User: What surface does the binder cover on this PCI domain-containing protein from Candidatus Lokiarchaeota archaeon?

Target: MDANHFVRDLNDAKKLMRNEKYLDALCILNKLKEADKAGNFDYNLTHKLYQLISNSQSLYNQQRVLSVVKKISHEQRSISFIDLKEMLNKQENVELDEQILRREVEILILRSLLNCKIKGNDLVF

Starting binder: MKREVLFREIDAFEAIVEELAKDNPELLKEGKKEIKKFRKIVENVDESLIDALIGWFNIFRWEILSKIEENQ

Computed backbone of the complex, before any changes:
Amino acid sequence: MDANHFVRDLNDAKKLMRNEKYLDALCILNKLKEADKAGNFDYNLTHKLYQLISNSQSLYNQQRVLSVVKKISHEQRSISFIDLKEMLNKQENVELDEQILRREVEILILRSLLNCKIKGNDLVF
Amino acid sequence: MKREVLFREIDAFEAIVEELAKDNPELLKEGKKEIKKFRKIVENVDESLIDALIGWFNIFRWEILSKIEENQ
């Protein structure tokens, strides 16, 4: 893959991210990650690539967490992070370790997108 | 220490926003307003949440830069 093609795909991924289509953006970004492993590109492009991957992954995780938590909050008053992790895997095909999942939930609470509390190892609605 | 590093990163980012949006007063005003809000959250949040704030800052930074880029 030449540098012009790499930059075009990077810009396409940015457009998808602006439209909140993070999984579609990750599909492009993961292909670019494989091309970058061949060592074909300058450091600035590599740095931008990994920043976009990190942000897209976190934002996608947050979308999937919100989807699952909305369903759970209707039925239960709390859920453990272990059980939430399992539900994300089963329902959204998202596998997060517990520490990463807790971090995404904390970000959502700080962003005021999720109205709940963390008490020990439980998310309480 | 992590909180102090985050404040320095926010200051550096504000300088970038001022340079990138210098010719668009409305974008500059909006960007600085959002940075001011984020800075207040960083000042007041419990130490246990600083790592989450760092993660949020990366998203916050991208969202502001993306808006500036889109309007040029």
């Amino acid at each position: 893959m030449d540098a012009n093609h790499f930059v075009r795909d990077l810009n396409d991924a940015k457009k998808l991210m602006r439209n909140e289509k993070y999984l579609d953006a990750l599909c492009i970004l993961n292909k670019l990650k494989e091309a970058d492993k061949a060592g074909n590109f300058d450091y600035n492009l590599t740095h931008k690539l990994y920043q976009l991957i990190s942000n897209s992954q976190s934002l996608y995780n947050q979308q999937r967490v919100l989807s699952v938590v909305k369903k759970i909050s209707h039925e239960q008053r709390s859920i453990s992070f272990i059980d939430l992790k399992e539900m994300l895997n089963k329902q959204e095909n998202v596998e997060l370790d517990e520490q990463i999942l807790r971090r995404e939930v904390e970000i959502l609470i700080l962003r005021s997108l999720l109205n709940c509390k963390i008490k020990g190892n439980d998310l309480v609605f | 220490m992590k909180r102090e590093v985050l404040f320095r990163e926010i200051d550096a980012f504000e300088a970038i926003v001022e340079e990138l949006a210098k010719d668009n007063p409305e974008l500059l005003k909006e960007g600085k307003k959002e940075i001011k809000k984020f800075r207040k959250i960083v000042e007041n949040v419990d130490e246990s949440l600083i790592d989450a704030l760092i993660g949020w800052f990366n998203i916050f930074r991208w969202e502001i830069l993306s808006k500036i880029e889109e309007n040029q």

Expert: It covers a helical surface where the target's Met17, Leu59, Ile107 and Leu110 lie among charged residues, including Arg18, Glu106 and Arg111. The 72-residue minibinder meets it through its third helix. All structures and binding changes here are computational predictions, not observations.

User: The first trial makes the binder mutations D51Y, A52V, W56Y and E63V. What happens?

Expert: Together they are predicted to destabilize the complex greatly. Val63 loses the salt bridge that Glu63 makes with the target's Arg111, and Tyr51 finds no steady partner. Val52 adds contact with the target's Leu110, while Tyr56 keeps the tryptophan's partners. The lost bridge is a plausible cause, though it isn't isolated.

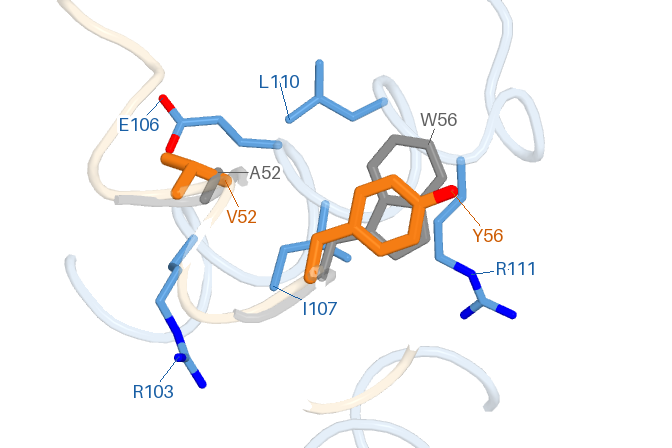
W56Y and A52V near the target's Glu106, Ile107, Leu110 and Arg111, with old side chains gray, new ones orange and target residues blue. Throughout, dashed lines are the polar contacts of just the one model drawn; some don't hold up in repeat predictions, and the text doesn't count them.

User: What about L53M?

Expert: It is expected to enhance affinity, and it becomes the baseline. Both leucine and methionine rest against the target's Leu110, and the flexible methionine may fit it more comfortably. The binder's Trp56 also loses contact with the target's Ile107, so the contacts alone don't explain the gain.

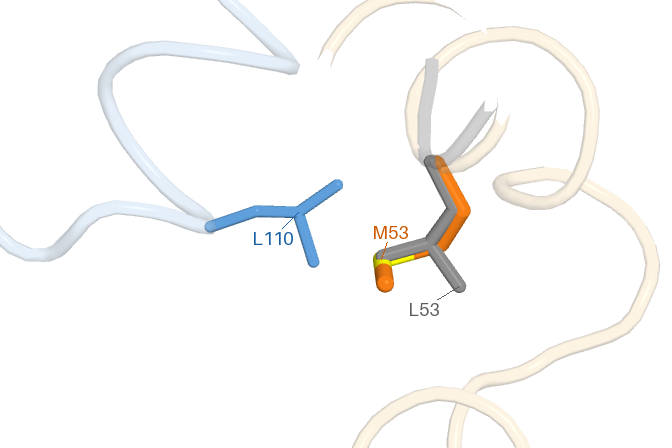
L53M beside the target's Leu110.

User: And K40N on that baseline?

Expert: Predicted binding is essentially unchanged, so the baseline stays. This position is on the binder's second helix, where neither residue makes steady contact with the target.

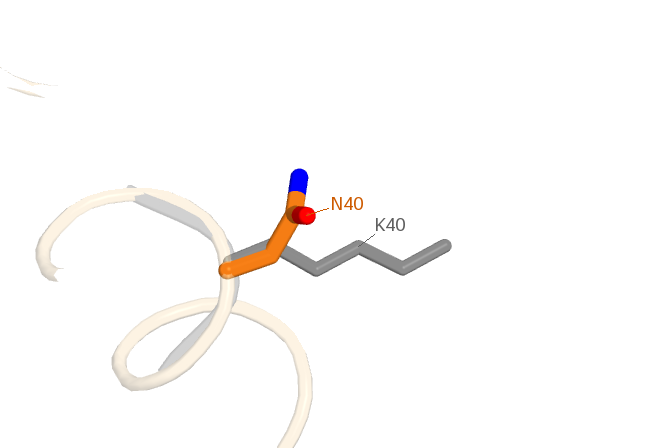
K40N, with no target residue close enough to draw.

User: How do D51K, G55S, I59N and S66K fare?

Expert: They bring a large predicted loss. Asn59 still touches the target's Leu59 and adds hydrogen bonds to its Asn55 and Gln62, but it puts a polar group against a hydrophobic partner. The binder's Asn58 loses its backbone hydrogen bond to that same Asn55, and Lys66 loses serine's hydrogen bond to the target's Arg18. Both new lysines also sit near target arginines, so several causes are possible.

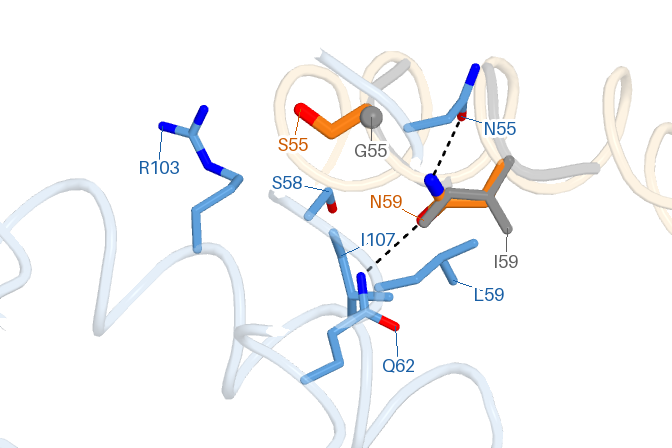
I59N and G55S near the target's Asn55, Leu59, Gln62, Arg103 and Ile107.

User: What does M53R do?

Expert: The design is predicted to bind much worse. Methionine lies against the target's Leu110, whereas arginine holds no steady contact. A charged group is probably a poor match for that hydrophobic spot, and new packing between the binder's Glu70 and the target's Arg18 doesn't compensate.

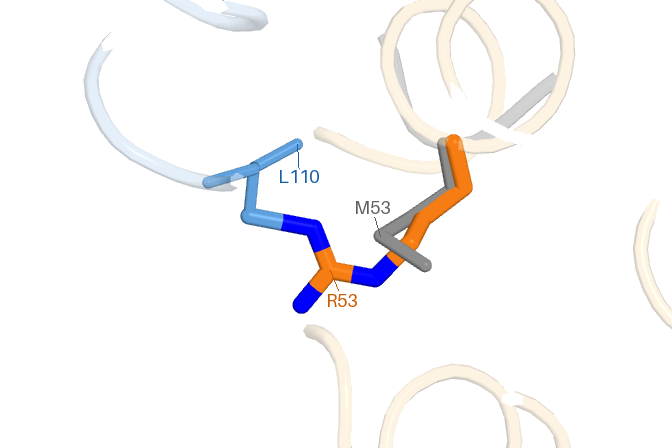
M53R beside the target's Leu110.

User: Next come D51S, R61E, W62Y and S66Y.

Expert: This set is expected to reduce affinity. The binder's Trp62 lies on the target's Met17 and Arg18, while the smaller Tyr62 meets Met17 and Leu52 instead. Tyr66 stays against the target's Arg18 without serine's hydrogen bond, and Glu61 drops a faint contact with the target's Gln51. A looser hold on Arg18 may be the cost.

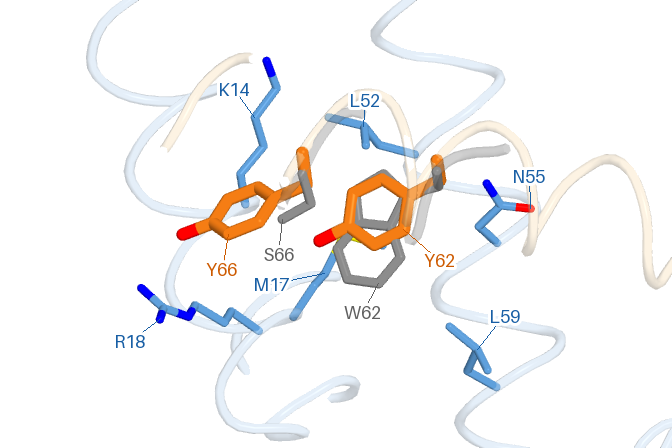
W62Y and S66Y near the target's Met17, Arg18 and Leu52.

User: What about I59M?

Expert: Predicted binding is reduced. The binder's Ile59 touches the target's Leu59, and methionine extends further, to Gln62 and Ile107. The extra reach doesn't pay, perhaps because a long, flexible chain fits less neatly here than a compact, branched one.

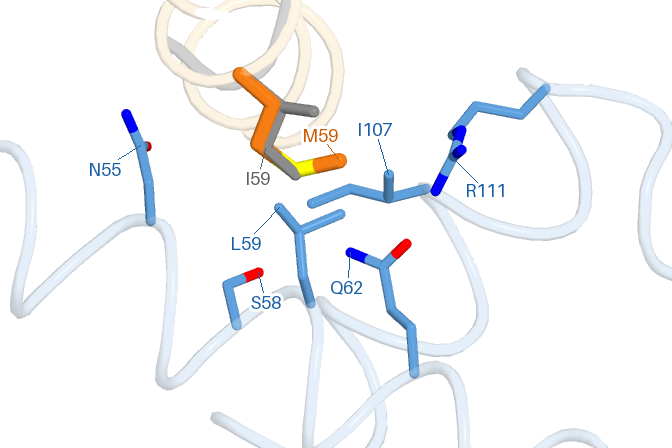
I59M near the target's Leu59, Gln62 and Ile107.

User: And L49M, R61K, E69R and E70L together?

Expert: They are predicted to destabilize the complex. The binder's Glu69 forms a salt bridge with the target's Lys14, and arginine puts a like charge there instead. Lys61 has no steady contact. Met49 and Leu70 add packing on the target's Leu110 and Arg18, respectively, but repulsion from Lys14 may outweigh that.

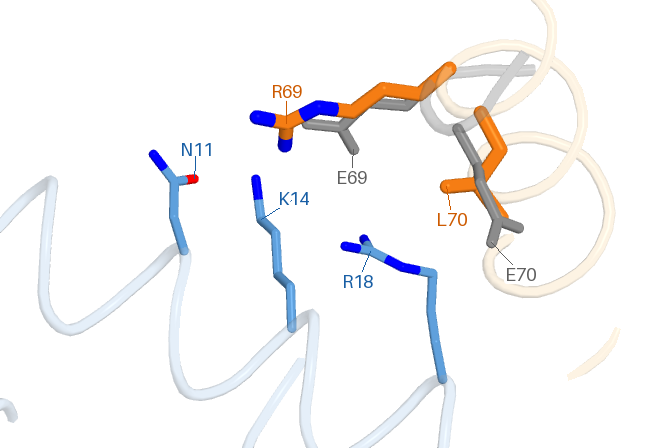
E69R and E70L near the target's Lys14 and Arg18.

User: What follows from L49W, I59S, S66Q and E70R?

Expert: The predicted loss is large. Trp49 reaches beyond the target's Glu106 to Ile109, Leu110 and Ile118, but Ser59 offers the target's Leu59 much less hydrophobic surface. Ser59 gains a backbone hydrogen bond to the target's Asn55 as the binder's Asn58 loses its own. Gln66 gives up the hydrogen bond to the target's Arg18, and Arg70 brings positive charge nearby. The tryptophan's own effect can't be separated out.

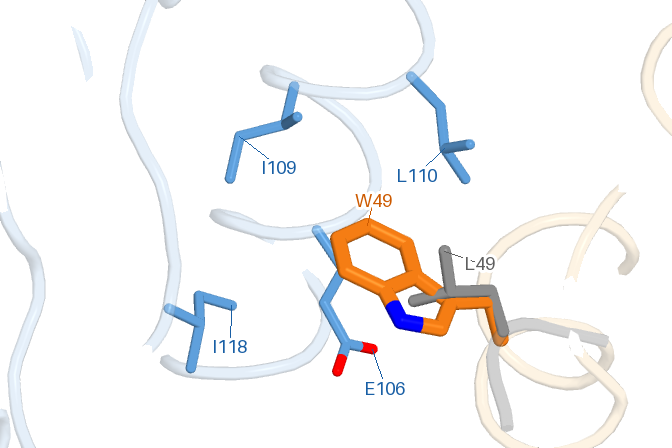
L49W near the target's Glu106, Ile109, Leu110 and Ile118.

User: How about I59L?

Expert: Predicted binding is about the same, and the baseline keeps isoleucine. Leucine preserves contact with the target's Leu59 and adds Asn55, while the binder's Trp56 regains the target's Ile107. This supports the idea that a branched hydrophobic residue of this size suits the site.

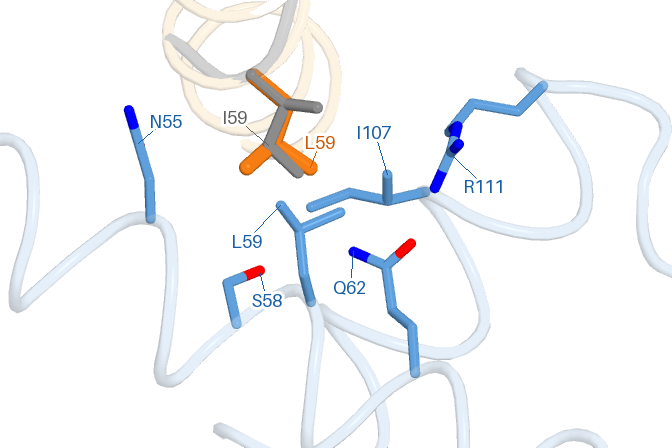
I59L near the target's Asn55, Leu59 and Ile107.

User: What do M53Q, R61I, E69D and E70D give?

Expert: They are expected to reduce affinity sharply. Gln53 still meets the target's Leu110, but with a polar amide, which makes it a likely contributor. Asp69 loses the salt bridge to the target's Lys14, Asp70 gains one to its Arg18, and Ile61 makes no steady contact.

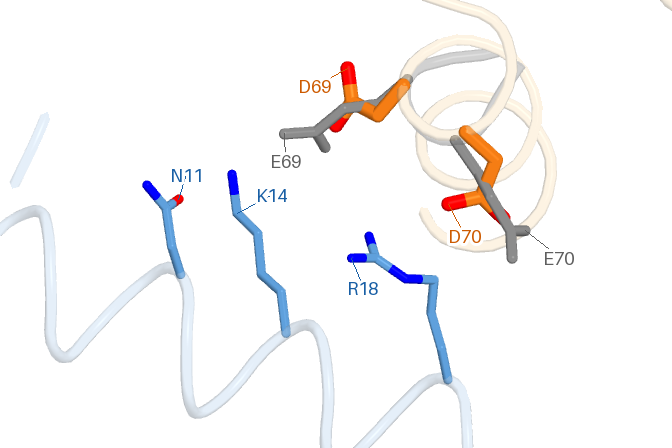
E69D and E70D near the target's Lys14 and Arg18.

User: And L49N, D51K, A52R and E63Q?

Expert: This design is predicted to bind far worse, and its placement is too uncertain to describe new contacts. In the baseline, Leu49 and Ala52 sit against the target's Glu106, and Glu63 pairs with its Arg111. Replacing those nonpolar side chains and removing that charge may disrupt too much at once.

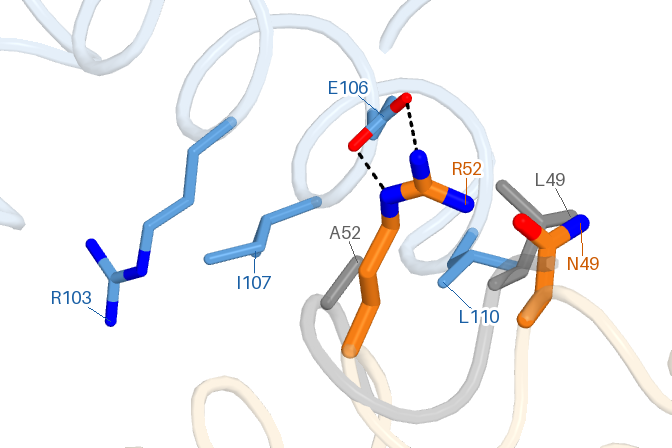
A52R and L49N near the target's Arg103, Glu106 and Leu110.

User: What does E69D do alone?

Expert: It makes no clear difference to predicted binding and isn't kept. The shorter aspartate loses the bridge to the target's Lys14 and only grazes Arg18, against which the binder's Glu70 now settles. That bridge seems dispensable, so E69D alone is unlikely to explain the loss in the trial with M53Q.

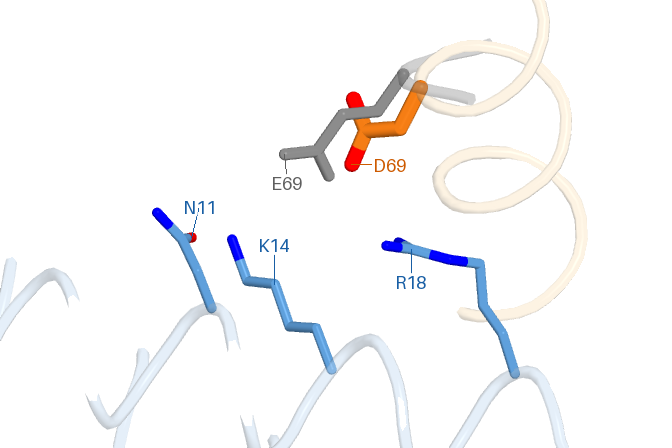
E69D near the target's Lys14 and Arg18.

User: And M53K?

Expert: Predicted binding is greatly reduced. Lysine only brushes the target's Leu110, although the binder's Val45 now contacts it. As with arginine, a charged tip seems unable to replace methionine's hydrophobic packing.

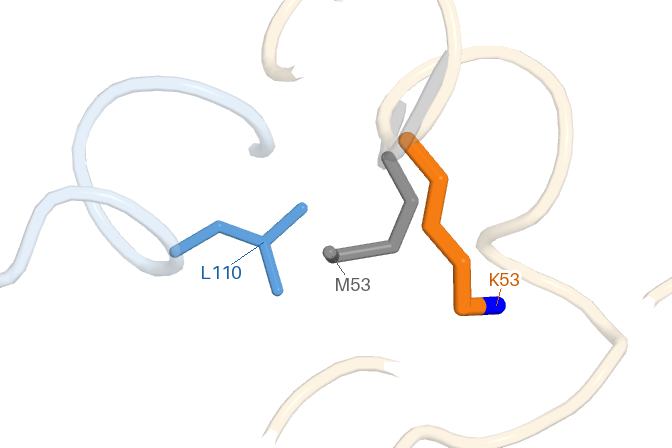
M53K beside the target's Leu110.

User: What about V5T, G55D, W56Y and N58G?

Expert: They bring a predicted gain, and all four enter the baseline. The binder's Gly55 hardly reaches the target, whereas Asp55 lies against the target's Arg103 and forms a salt bridge with it. Tyr56 adds the target's Ile107 to the tryptophan's contacts with Leu110 and Arg111. Gly58 retains the backbone hydrogen bond to the target's Asn55, which needs no side chain, and position 5, on the first helix, still has no steady contact. The new bridge is an appealing explanation, but no mutation is isolated, and W56Y also appears in the first trial's large predicted loss.

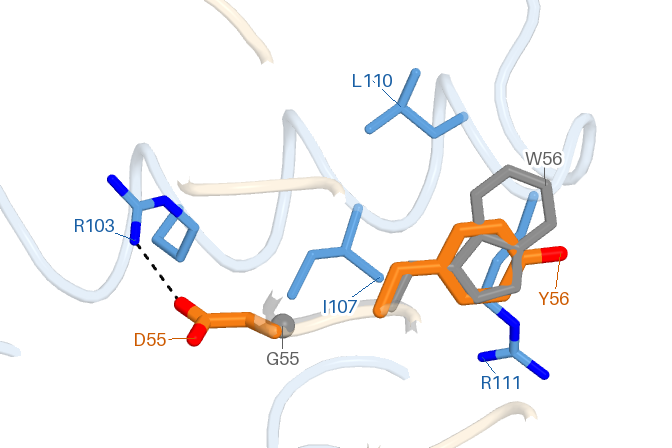
W56Y and G55D near the target's Arg103, Ile107, Leu110 and Arg111.

User: From there, how do A52S, M53Q, I59M and R61W fare?

Expert: They are predicted to destabilize the complex severely, leaving no reliable binding arrangement. The baseline's Ala52, Met53 and Ile59 contact the target's Glu106, Leu110 and Leu59, respectively. I59M is already a predicted loss alone, and polar residues at 52 and 53 may add to it.

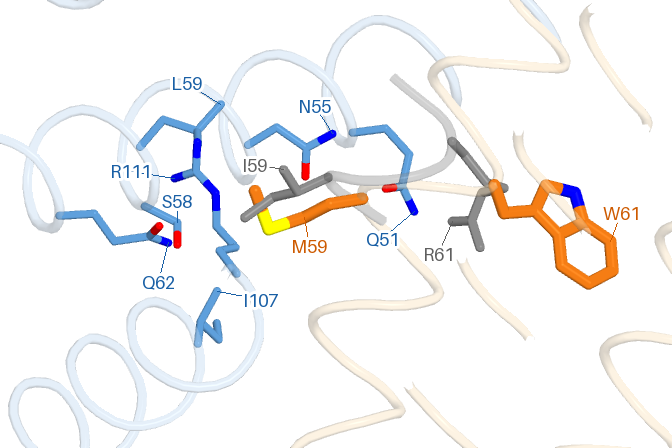
I59M and R61W near the target's Gln51, Leu59 and Gln62.

User: What does E70Q change?

Expert: Predicted binding is effectively unchanged, so the baseline keeps glutamate. Either residue only skims the target's Arg18, which suggests this charge contributes little.

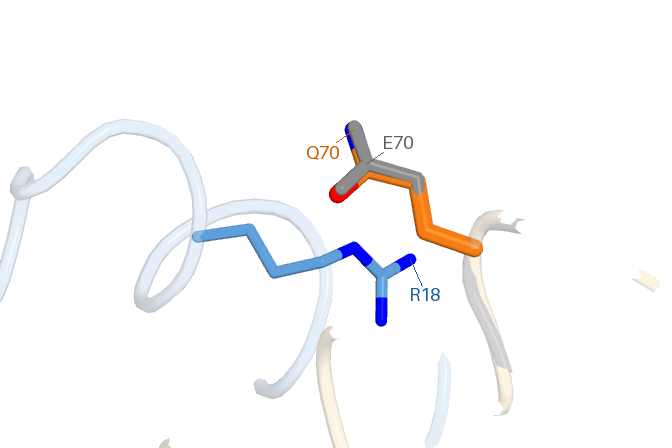
E70Q beside the target's Arg18.

User: And L49F, Y56D, E63A and E69K?

Expert: The result is a large predicted loss, with no trustworthy placement on the target. Y56D removes the ring that covers the target's Ile107, Leu110 and Arg111. E63A and E69K remove the acids paired with its Arg111, Lys14 and Arg18, while L49F adds bulk by its Glu106. Any of these could contribute.

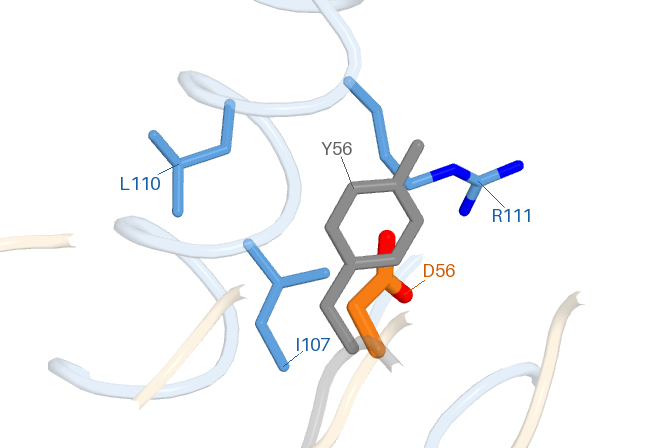
Y56D near the target's Ile107, Leu110 and Arg111.

User: Which design is best overall?

Expert: It is the one carrying L53M plus V5T, G55D, W56Y and N58G. It is predicted to bind better than the starting design, with a confidently modelled interface.

Final binder: MKRETLFREIDAFEAIVEELAKDNPELLKEGKKEIKKFRKIVENVDESLIDAMIDYFGIFRWEILSKIEENQ

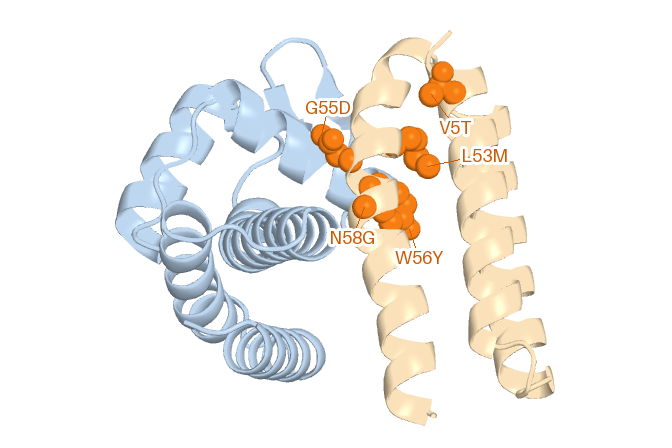
The final complex, with the target pale blue, the binder pale orange and side chains that differ from the start as orange spheres.

User: So what does this target want from a binder?

Expert: The predictions favor a helix with hydrophobic contacts flanked by acids. Single mutations give the firmest evidence: methionine at binder position 53 against the target's Leu110, and isoleucine or leucine at 59 against the target's Leu59.

The other preferences are inferred from combined mutations and modelled contacts. They favor an aromatic ring at 56 over the target's Ile107, Leu110 and Arg111, and tryptophan at 62 by its Met17 and Arg18. Asp55 and Glu63 supply charges opposite the target's Arg103 and Arg111. The binder also keeps Leu49 and Ala52 by the target's Glu106, and Ser66 by its Arg18. Positions 40, 69 and 70 tolerate the single mutations tried.

The predictions argue against positive charge at 53, methionine at 59 and, less directly, polar residues at either position or positive charges facing the target's Lys14 and Arg18. Extra contacts alone don't guarantee a predicted gain.